# Antibody variants against the phosphohistidine phosphatase SixA

The target is SixA, a phosphohistidine phosphatase from Gammaproteobacteria. The binder is an antibody Fv, and its site spans helices, strands and loops. Both the structures and the effects of mutations described here come from computational prediction, not measurement.

Target sequence: MRIYIMRHGEAENFAPSDAERPLTQRGRSQSAQIATQLHERLNQQPIDWVWVSPYLRAQQTWQTLADVLSEPKQISTVADITPYGEAEEVAAYLKAAIDVERPESVLLVSHLPLVGYLTAELDPSIQPPMFRTSAIAALEYNPETGRAEFLWQDVPQ

Starting design: VH: QVQLVQSGAEVKKPGASVKVSCKASGYAFLISEIHWVRQAPGQGLEWMGRIKVLFDKKKYAPRLQDRVTMTRDTSTSTVYMELSSLRSEDTAVYYCARSTVTDPGLDYWGQGTTVTVSS VL: DVVMTQSPLSLPVTLGQPASISCKSSQSLLIFKSYFFLNWFQQRPGQSPRRLIYELSKRASGVPDRFSGSGSGTDFTLKISRVEAEDVGVYYCMQNLQLPYTFGQGTRLEIK

Folding the sequences together gives this model.
């Protein structure tokens, strides 16, 4: 099954709090570009599960993707994938949930440094890849072994 | 169907301890959190703490943190709440309630365990 | 700690009539325009609490559509469109924005 890990789009520097920093116009445009590329790779099929950080920039990134992608089966706000999330814990929760419910695909919309460390936690054969804003990585996960293989990463232009 | 089944009523003297169990079924126990909430007679609801089952990570209400201990047994899908140095104001119904990573509200509750502390 | 304040504390209602319960939080429970850390619970006499509403306005599984939730960042409302005899009990709002989770004082709904 497929796991997609995305870093939120470019965000404004000024807000009442870090969690409330909204996307810039460039962040929205770049996220829409990635959404178009992902939609083609999915052959227009929906993603089963979407997990989104509660931070505004991640929520707005997902809203931008949702305008392009087919409607997922389930969308959830997940507090554990904020910037302070621990990759080992997130990976264990994700694997346990996949092993029980067996979705065909999952997308996480999250932040640095978690997105890089989570990718490497799932595929221990690689170093944590660098994520630009709006970058998305894909892994093929095997529930029988509990291991994933890094496939590709798309970055906006 | 999700169920949380708690241990039976208890009567204790001041200074004793009580340990209440909460057995979960009908869902993936490991990927959940179990919260404890108590209700004194005729009163509202007071959050006591929670345990993240997968990693055995606990957070307690500051007012209770020196007297409350939460543990879990993954082999029996059971969480325990122990309250020590009991006082008469600890007389309450004690509830366990579930949350998950994708739904952090308290979506399912146990039937409650009455703990009576009297001299 | 986030303080949750309910009103009224006692709500006598005629069967078949609407009921409305207010809850106010000491700080915003709105994260990001679309996500609310607000829940409503019903406690029937002699029973444990039952979740009615989560994320401001989403009904829990098995909850009748006569129950609805609405609100803004600090002001929240639970509505029952037509009160039935089985609705007797105490209603609590709860915030789950931060630990400790905190509840309103409760609103006792009674049939008059």
């Amino acid at each position: 099954m497929r796991i997609y890990i995305m870093r939120h789009g470019e965000a404004e520097n000024f807000a009442p709090s870090d969690a409330e920093r909204p996307l810039t116009q460039r962040g929205r445009s770049q996220s829409a570009q990635i959404a178009t590329q992902l939609h083609e790779r999915l052959n227009q099929q929906p993603i089963d599960w979407v997990w989104v950080s509660p931070y505004l920039r991640a929520q707005q990134t997902w809203q931008t993707l949702a305008d392009v992608l087919s409607e997922p089966k389930q969308i959830s706000t997940v507090a554990d994938i904020t910037p302070y999330g621990e990759a080992e814990e997130v990976a264990a929760y994700l694997k346990a949930a996949i092993d029980v419910e067996r979705p065909e695909s999952v997308l996480l919309v999250s932040h640095l440094p978690l997105v890089g460390y989570l990718t490497a936690e799932l595929d221990p054969s690689i170093q944590p890849p660098m994520f630009r804003t709006s970058a998305i990585a894909a892994l093929e996960y095997n529930p029988e072994t509990g291991r994933a293989e890094f496939l590709w990463q798309d970055v906006p232009q | 169907q999700v169920q949380l089944v708690q241990s039976g009523a208890e009567v204790k003297k001041p200074g004793a301890s009580v340990k209440v169990s909460c057995k979960a079924s009908g869902y993936a126990f490991l990927i959940s959190e179990i919260h404890w909430v108590r209700q004194a007679p005729g009163q509202g609801l007071e959050w006591m703490g929670r345990i993240k089952v997968l990693f055995d990570k606990k957070k307690y209400a500051p007012r209770l943190q020196d007297r409350v201990t939460m543990t879990r047994d993954t082999s029996t899908s059971t969480v325990y709440m122990e309250l020590s140095s009991l006082r008469s104001e600890d007389t309450a119904v004690y509830y366990c309630a579930r949350s998950t990573v994708t739904d952090p509200g308290l979506d399912y509750w146990g039937q409650g365990t009455t703990v009576t502390v009297s001299s | 700690d986030v303080v949750m304040t309910q009103s009224p504390l006692s709500l006598p209602v005629t069967l078949g009539q609407p009921a409305s319960i207010s809850c106010k939080s000491s700080q915003s429970l709105l994260i990001f325009k679309s996500y609310f850390f607000l829940n409503w619970f019903q406690q029937r006499p002699g029973q444990s609490p039952r979740r009615l509403i989560y994320e401001l306005s989403k009904r829990a599984s098995g909850v009748p559509d006569r129950f609805s939730g609405s609100g803004s960042g600090t002001d929240f409302t639970l509505k029952i469109s037509r009160v039935e005899a089985e609705d007797v009990g105490v209603y609590y709002c709860m915030q789950n924005l931060q630990l400790p989770y905190t509840f309103g004082q409760g609103t006792r709904l009674e049939i008059k």

Numbering is sequential along each chain and follows no antibody scheme. One part of the target site is a helix carrying E89, V90, A92, Y93, A96, A97 and V100. Beside it lie target W51 and the stretch from S76 to D80, followed by a patch that includes A19, E20, P54, Y55 and L56. Each design is compared with the working design, the best so far.

## Design 1: heavy-chain T102H + light-chain F32H

Heavy-chain T102, in CDR-H3, rests on target W51 and S76. Light-chain F32, in CDR-L1, covers target A19, P54, Y55, L56 and Q59. With histidine at both positions, predicted binding is weaker, and the starting sequence remains the working design. The complex cannot be modelled reliably, so contacts offer no explanation.

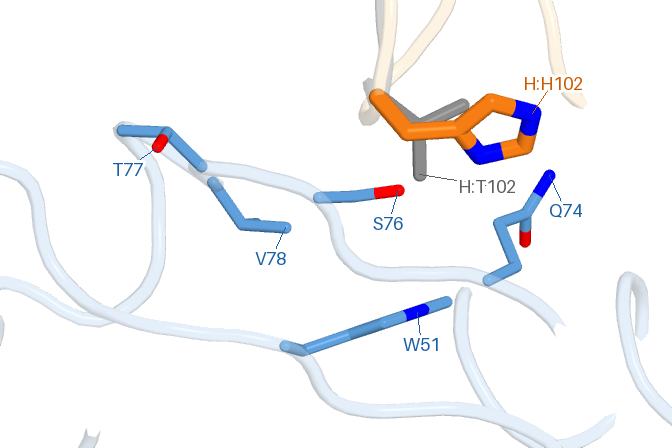
Heavy-chain T102H, with the old side chain in gray, the new one in orange, and target W51, Q74, S76, T77 and V78 in blue. Throughout, dashed lines are the polar contacts of just the one model drawn; the text goes by what most predictions agree on, which may be fewer bonds.

## Design 2: light-chain F32G

This mutation removes the ring lying across the target patch around P54 and L56. It is expected to enhance affinity and enters the working design.

Glycine only grazes the patch, but heavy-chain V101 now reaches target W51, and light-chain F37 meets target A79. The ring may have held the antibody in a less favorable position despite its own contacts.

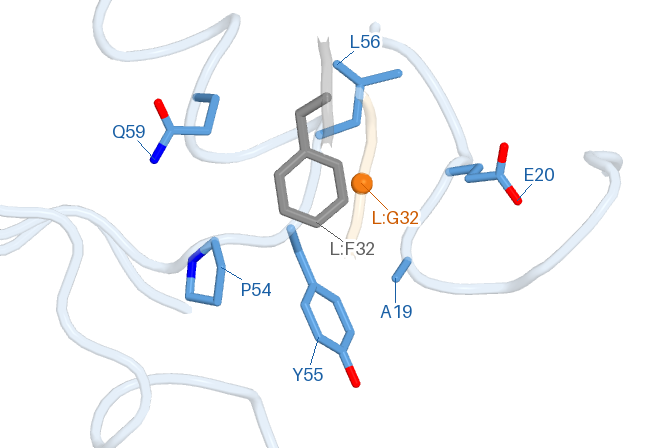
Light-chain F32G beside target A19, E20, P54, Y55, L56 and Q59.

## Design 3: heavy-chain V101H + light-chain I31V + light-chain G32H

Heavy-chain V101, in CDR-H3, sits against target W51 and Y93. Light-chain I31 touches target P54 and Y55, next to the newly placed glycine. Predicted binding is far weaker, and none of the mutations is kept. No dependable pose emerges. A polar ring at a hydrophobic contact or renewed bulk at light-chain 32 could be responsible, but the effects cannot be separated.

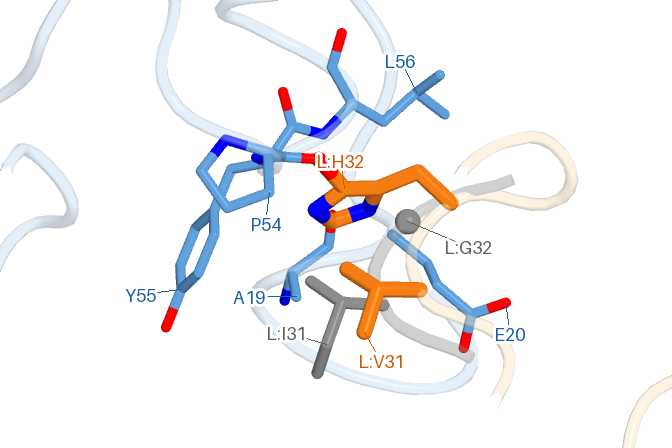
Light-chain I31V + G32H near target A19, E20, P54, Y55 and L56.

## Design 4: heavy-chain I31L + L54I

Both heavy-chain residues face the target helix: I31 in CDR-H1 contacts its A96 and A97, and L54 in CDR-H2 its A92 and Y93. Expected affinity is about the same, so the working design stands. Each replacement keeps the same partners, as is reasonable for an exchange between hydrophobic isomers. A salt bridge appears between light-chain K33 and target E20, without evident net benefit.

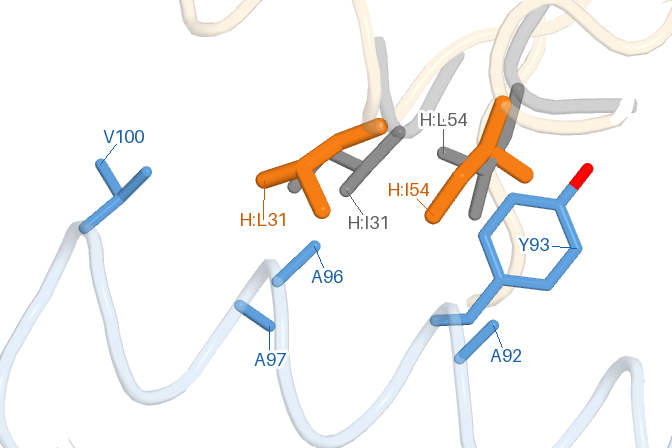
Heavy-chain I31L + L54I along target A92, Y93, A96, A97 and V100.

## Design 5: heavy-chain T102I

The threonine next to target W51 and S76 gives way to a larger, nonpolar side chain. Predicted binding is essentially unchanged, and threonine stays. Isoleucine holds target W51 but loses S76, which suggests that the threonine hydroxyl is dispensable.

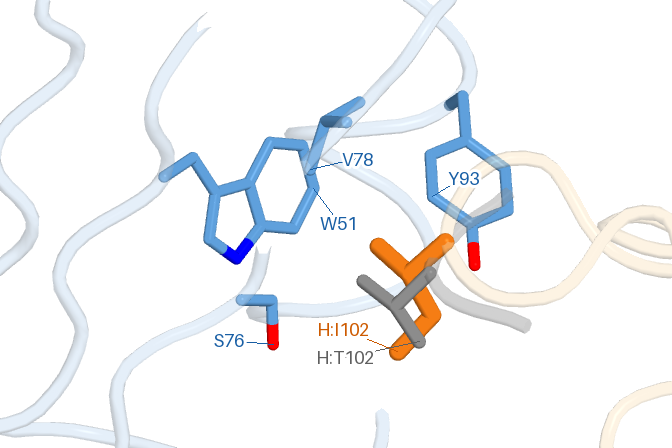
Heavy-chain T102I with target W51, S76, V78 and Y93.

## Design 6: heavy-chain E33H + V101F

Heavy-chain E33, in CDR-H1, only brushes target Y93, while heavy-chain V101 contacts target W51 and Y93. Together the mutations are expected to enhance affinity, and both carry forward.

The histidine settles against target Y93. The phenylalanine keeps valine's partners and extends to target V78, D80 and V90, and heavy-chain T102 also gains target V78. Better filling of this largely hydrophobic surface is a likely reason, although either mutation could supply the gain.

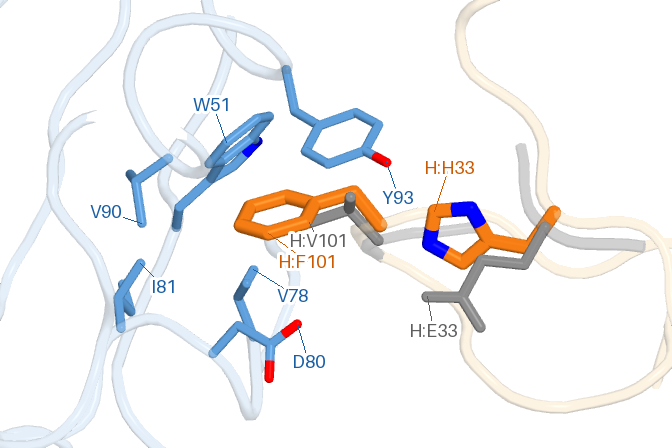
Heavy-chain E33H + V101F among target W51, V78, D80, I81, V90 and Y93.

## Design 7: heavy-chain I31A + light-chain F37L

Two side chains shrink: heavy-chain I31, now touching only target A96, and light-chain F37, a CDR-L1 residue against target A79. Predicted binding is stronger, making this the working design.

Alanine still reaches target A96, leucine has no consistent target partner, and light-chain K33 comes to lie against target E20. These contacts do not clearly explain the gain, though less bulk might let the loops seat better.

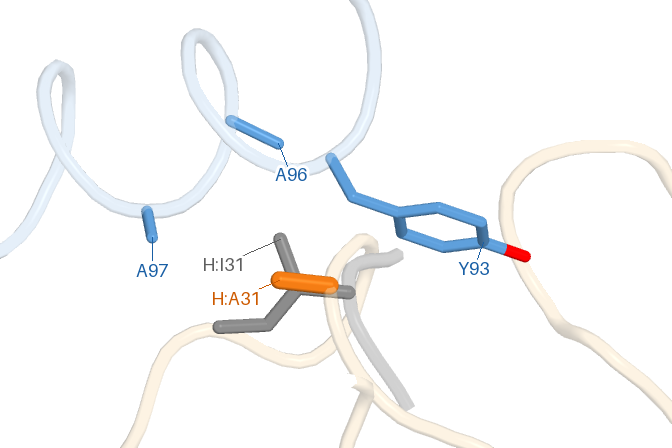
Heavy-chain I31A facing target Y93, A96 and A97.

## Design 8: heavy-chain F55L + light-chain L37F

Heavy-chain F55, in CDR-H2, lies over target E89, A92 and Y93, whereas light-chain L37 makes no lasting contact. The pair of mutations is expected to reduce affinity and is set aside.

The new leucine loses target A92, and the restored phenylalanine regains target A79. Together with design 7, this hints that leucine suits light-chain 37 better, but neither comparison isolates it.

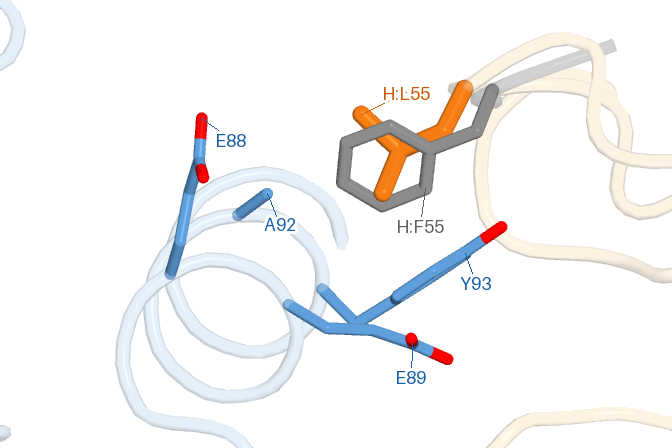
Heavy-chain F55L next to target E88, E89, A92 and Y93.

## Design 9: heavy-chain A31L + F55L + T102I

On the heavy chain, A31 touches target A96, F55 covers target E89, A92 and Y93, and T102 meets target W51, S76 and V78. The combination gives stronger predicted binding, and all three mutations join the working design.

Heavy-chain L31 spans target A96, A97 and V100, and heavy-chain L54 adds target A96. Heavy-chain L55 and I102 give up target A92 and S76, respectively. Broader hydrophobic coverage of the helix may help. However, each new residue has already appeared in a design that brought no gain, so context probably matters.

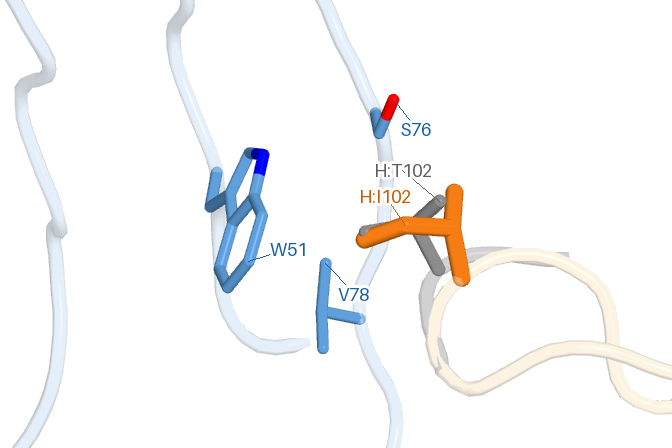
Heavy-chain T102I against target W51, S76 and V78.

## Design 10: heavy-chain L55I + light-chain I31L

Heavy-chain L55 contacts target E89 and Y93, and light-chain I31 contacts target P54 and Y55. Swapping the isomers leaves predicted binding about level, and the working design is unchanged. Both positions retain their partners and seem to tolerate different branching.

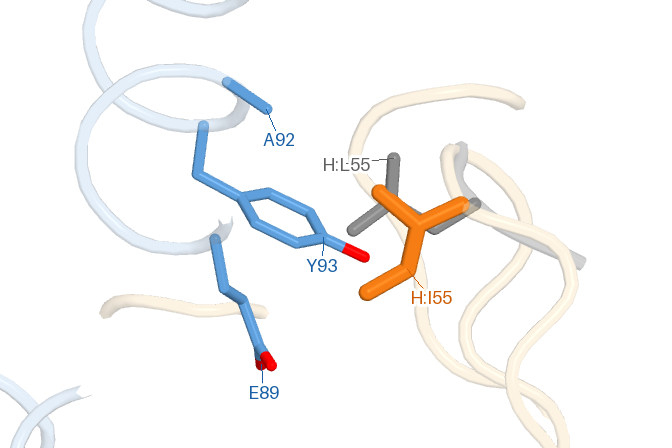
Heavy-chain L55I beside target E89, A92 and Y93.

## Design 11: light-chain I31F + G32M

Light-chain I31 rests on target P54 and Y55, while its glycine neighbor skims target A19, E20, P54 and L56. Enlarging both is expected to reduce affinity sharply, and neither mutation is retained.

Phenylalanine trades target Y55 for A79, methionine lies on target A19, P54 and Y55, and light-chain K33 loses target L56. The added bulk plausibly displaces CDR-L1 from a better fit.

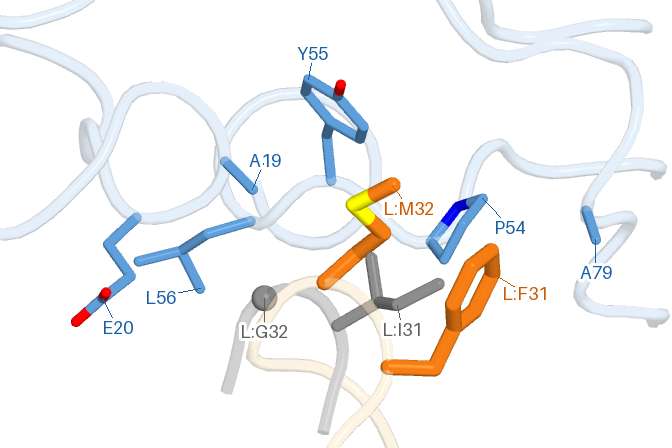
Light-chain I31F + G32M with target A19, E20, P54, Y55, L56 and A79.

## Design 12: heavy-chain F101S + light-chain K33Y

Heavy-chain F101 nestles among target W51, V78, D80, V90 and Y93. Light-chain K33 touches target L56 and forms a salt bridge with target E20. Predicted binding is much weaker after these mutations, so the working design holds.

Serine hydrogen-bonds to target D80 and keeps Y93, but leaves the other partners behind. Tyrosine keeps target L56 without the salt bridge. Heavy-chain H33 and L55 also lose target Y93, although other helix contacts form. Lost hydrophobic packing and lost charge pairing may both contribute.

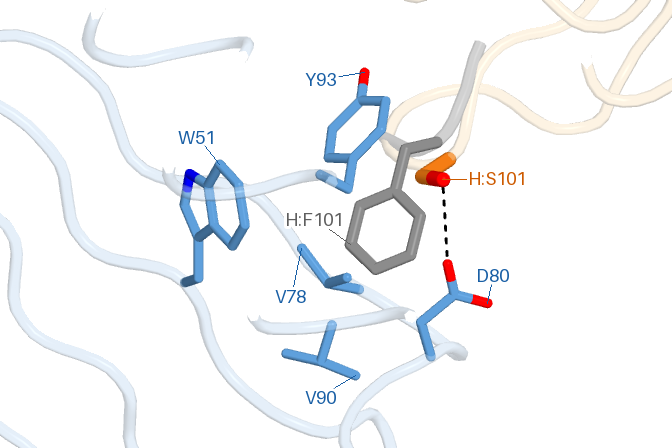
Heavy-chain F101S amid target W51, V78, D80, V90 and Y93.

## Design 13: heavy-chain I102T + light-chain I31Y

Heavy-chain I102 lies against target W51 and V78, and light-chain I31 against target P54 and Y55. These mutations weaken predicted binding and are dropped.

Both positions keep their partners, threonine adds target S76, and heavy-chain L55 adds target A92, so the contacts leave the decline unexplained. Because threonine and isoleucine were comparable in design 5, the bulky tyrosine is the likelier cause, though the background differs.

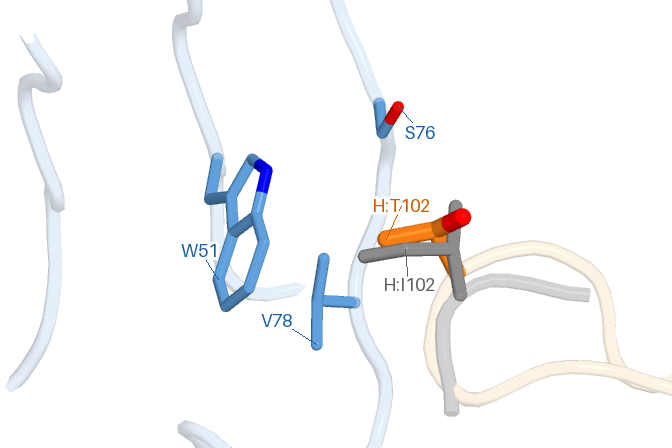
Heavy-chain I102T near target W51, S76 and V78.

## Design 14: light-chain G32R

A long, charged side chain replaces the glycine that lightly contacts target A19, E20, P54 and L56. The mutation is expected to reduce affinity, and glycine stays.

Arginine hydrogen-bonds to the backbone of target P54 and touches L56 and Q59. Meanwhile, light-chain K33 loses target E20 and L56, including its salt bridge. Arginine appears to make its contacts at its neighbor's expense.

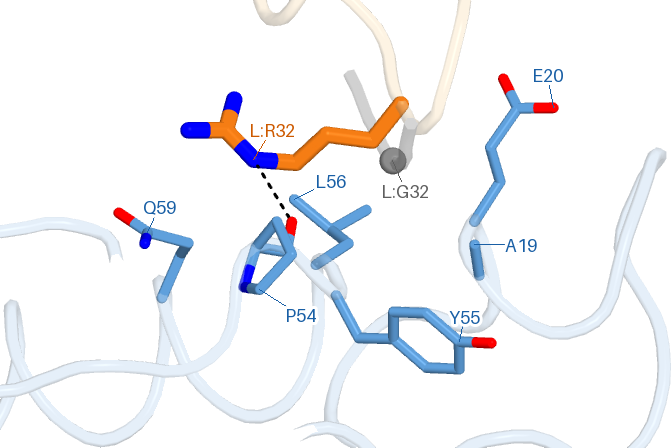
Light-chain G32R alongside target A19, E20, P54, Y55, L56 and Q59.

## The resulting design

Design 9 ranks best overall, with far stronger predicted binding than the start and a confidently modelled interface. It carries heavy-chain I31L + E33H + F55L + V101F + T102I and light-chain F32G + F37L.

Final design: VH: QVQLVQSGAEVKKPGASVKVSCKASGYAFLLSHIHWVRQAPGQGLEWMGRIKVLLDKKKYAPRLQDRVTMTRDTSTSTVYMELSSLRSEDTAVYYCARSTFIDPGLDYWGQGTTVTVSS VL: DVVMTQSPLSLPVTLGQPASISCKSSQSLLIGKSYFLLNWFQQRPGQSPRRLIYELSKRASGVPDRFSGSGSGTDFTLKISRVEAEDVGVYYCMQNLQLPYTFGQGTRLEIK

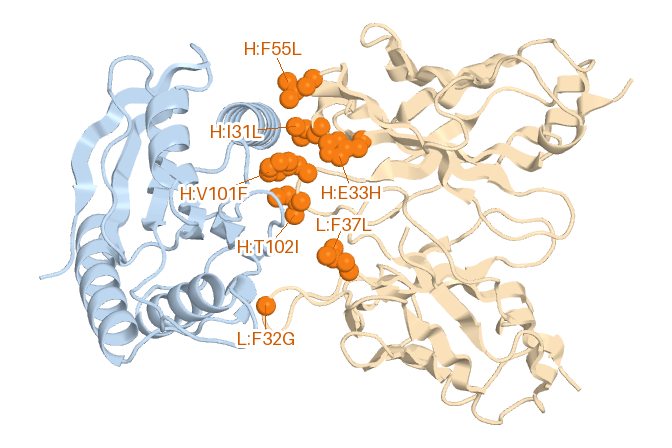
The whole final complex, with the target in pale blue, the binder in pale orange, and side chains that differ from the start as orange spheres.

## What SixA wants from a binder

The predictions favor a large hydrophobic residue, here phenylalanine, at heavy-chain 101 among target W51, V78, V90 and Y93, paired with heavy-chain H33 against Y93. Heavy-chain 102 accepts isoleucine or threonine. Leucines at heavy-chain 31, 54 and 55 cover the target helix, with some tolerance for isoleucine, while heavy-chain K52 and K57 pair with target E89.

On the light chain, the favored pattern is isoleucine or leucine at 31, glycine at 32, lysine at 33 to meet target E20, and possibly leucine at 37. Light-chain Y35, never varied, contacts target P54 and T77.

The clearest thing to avoid is bulk at light-chain 32, even when it adds contacts. Aromatic residues at light-chain 31, polar residues at heavy-chain 101 and loss of the light-chain K33 charge also look unfavorable, though that evidence comes only from combined mutations.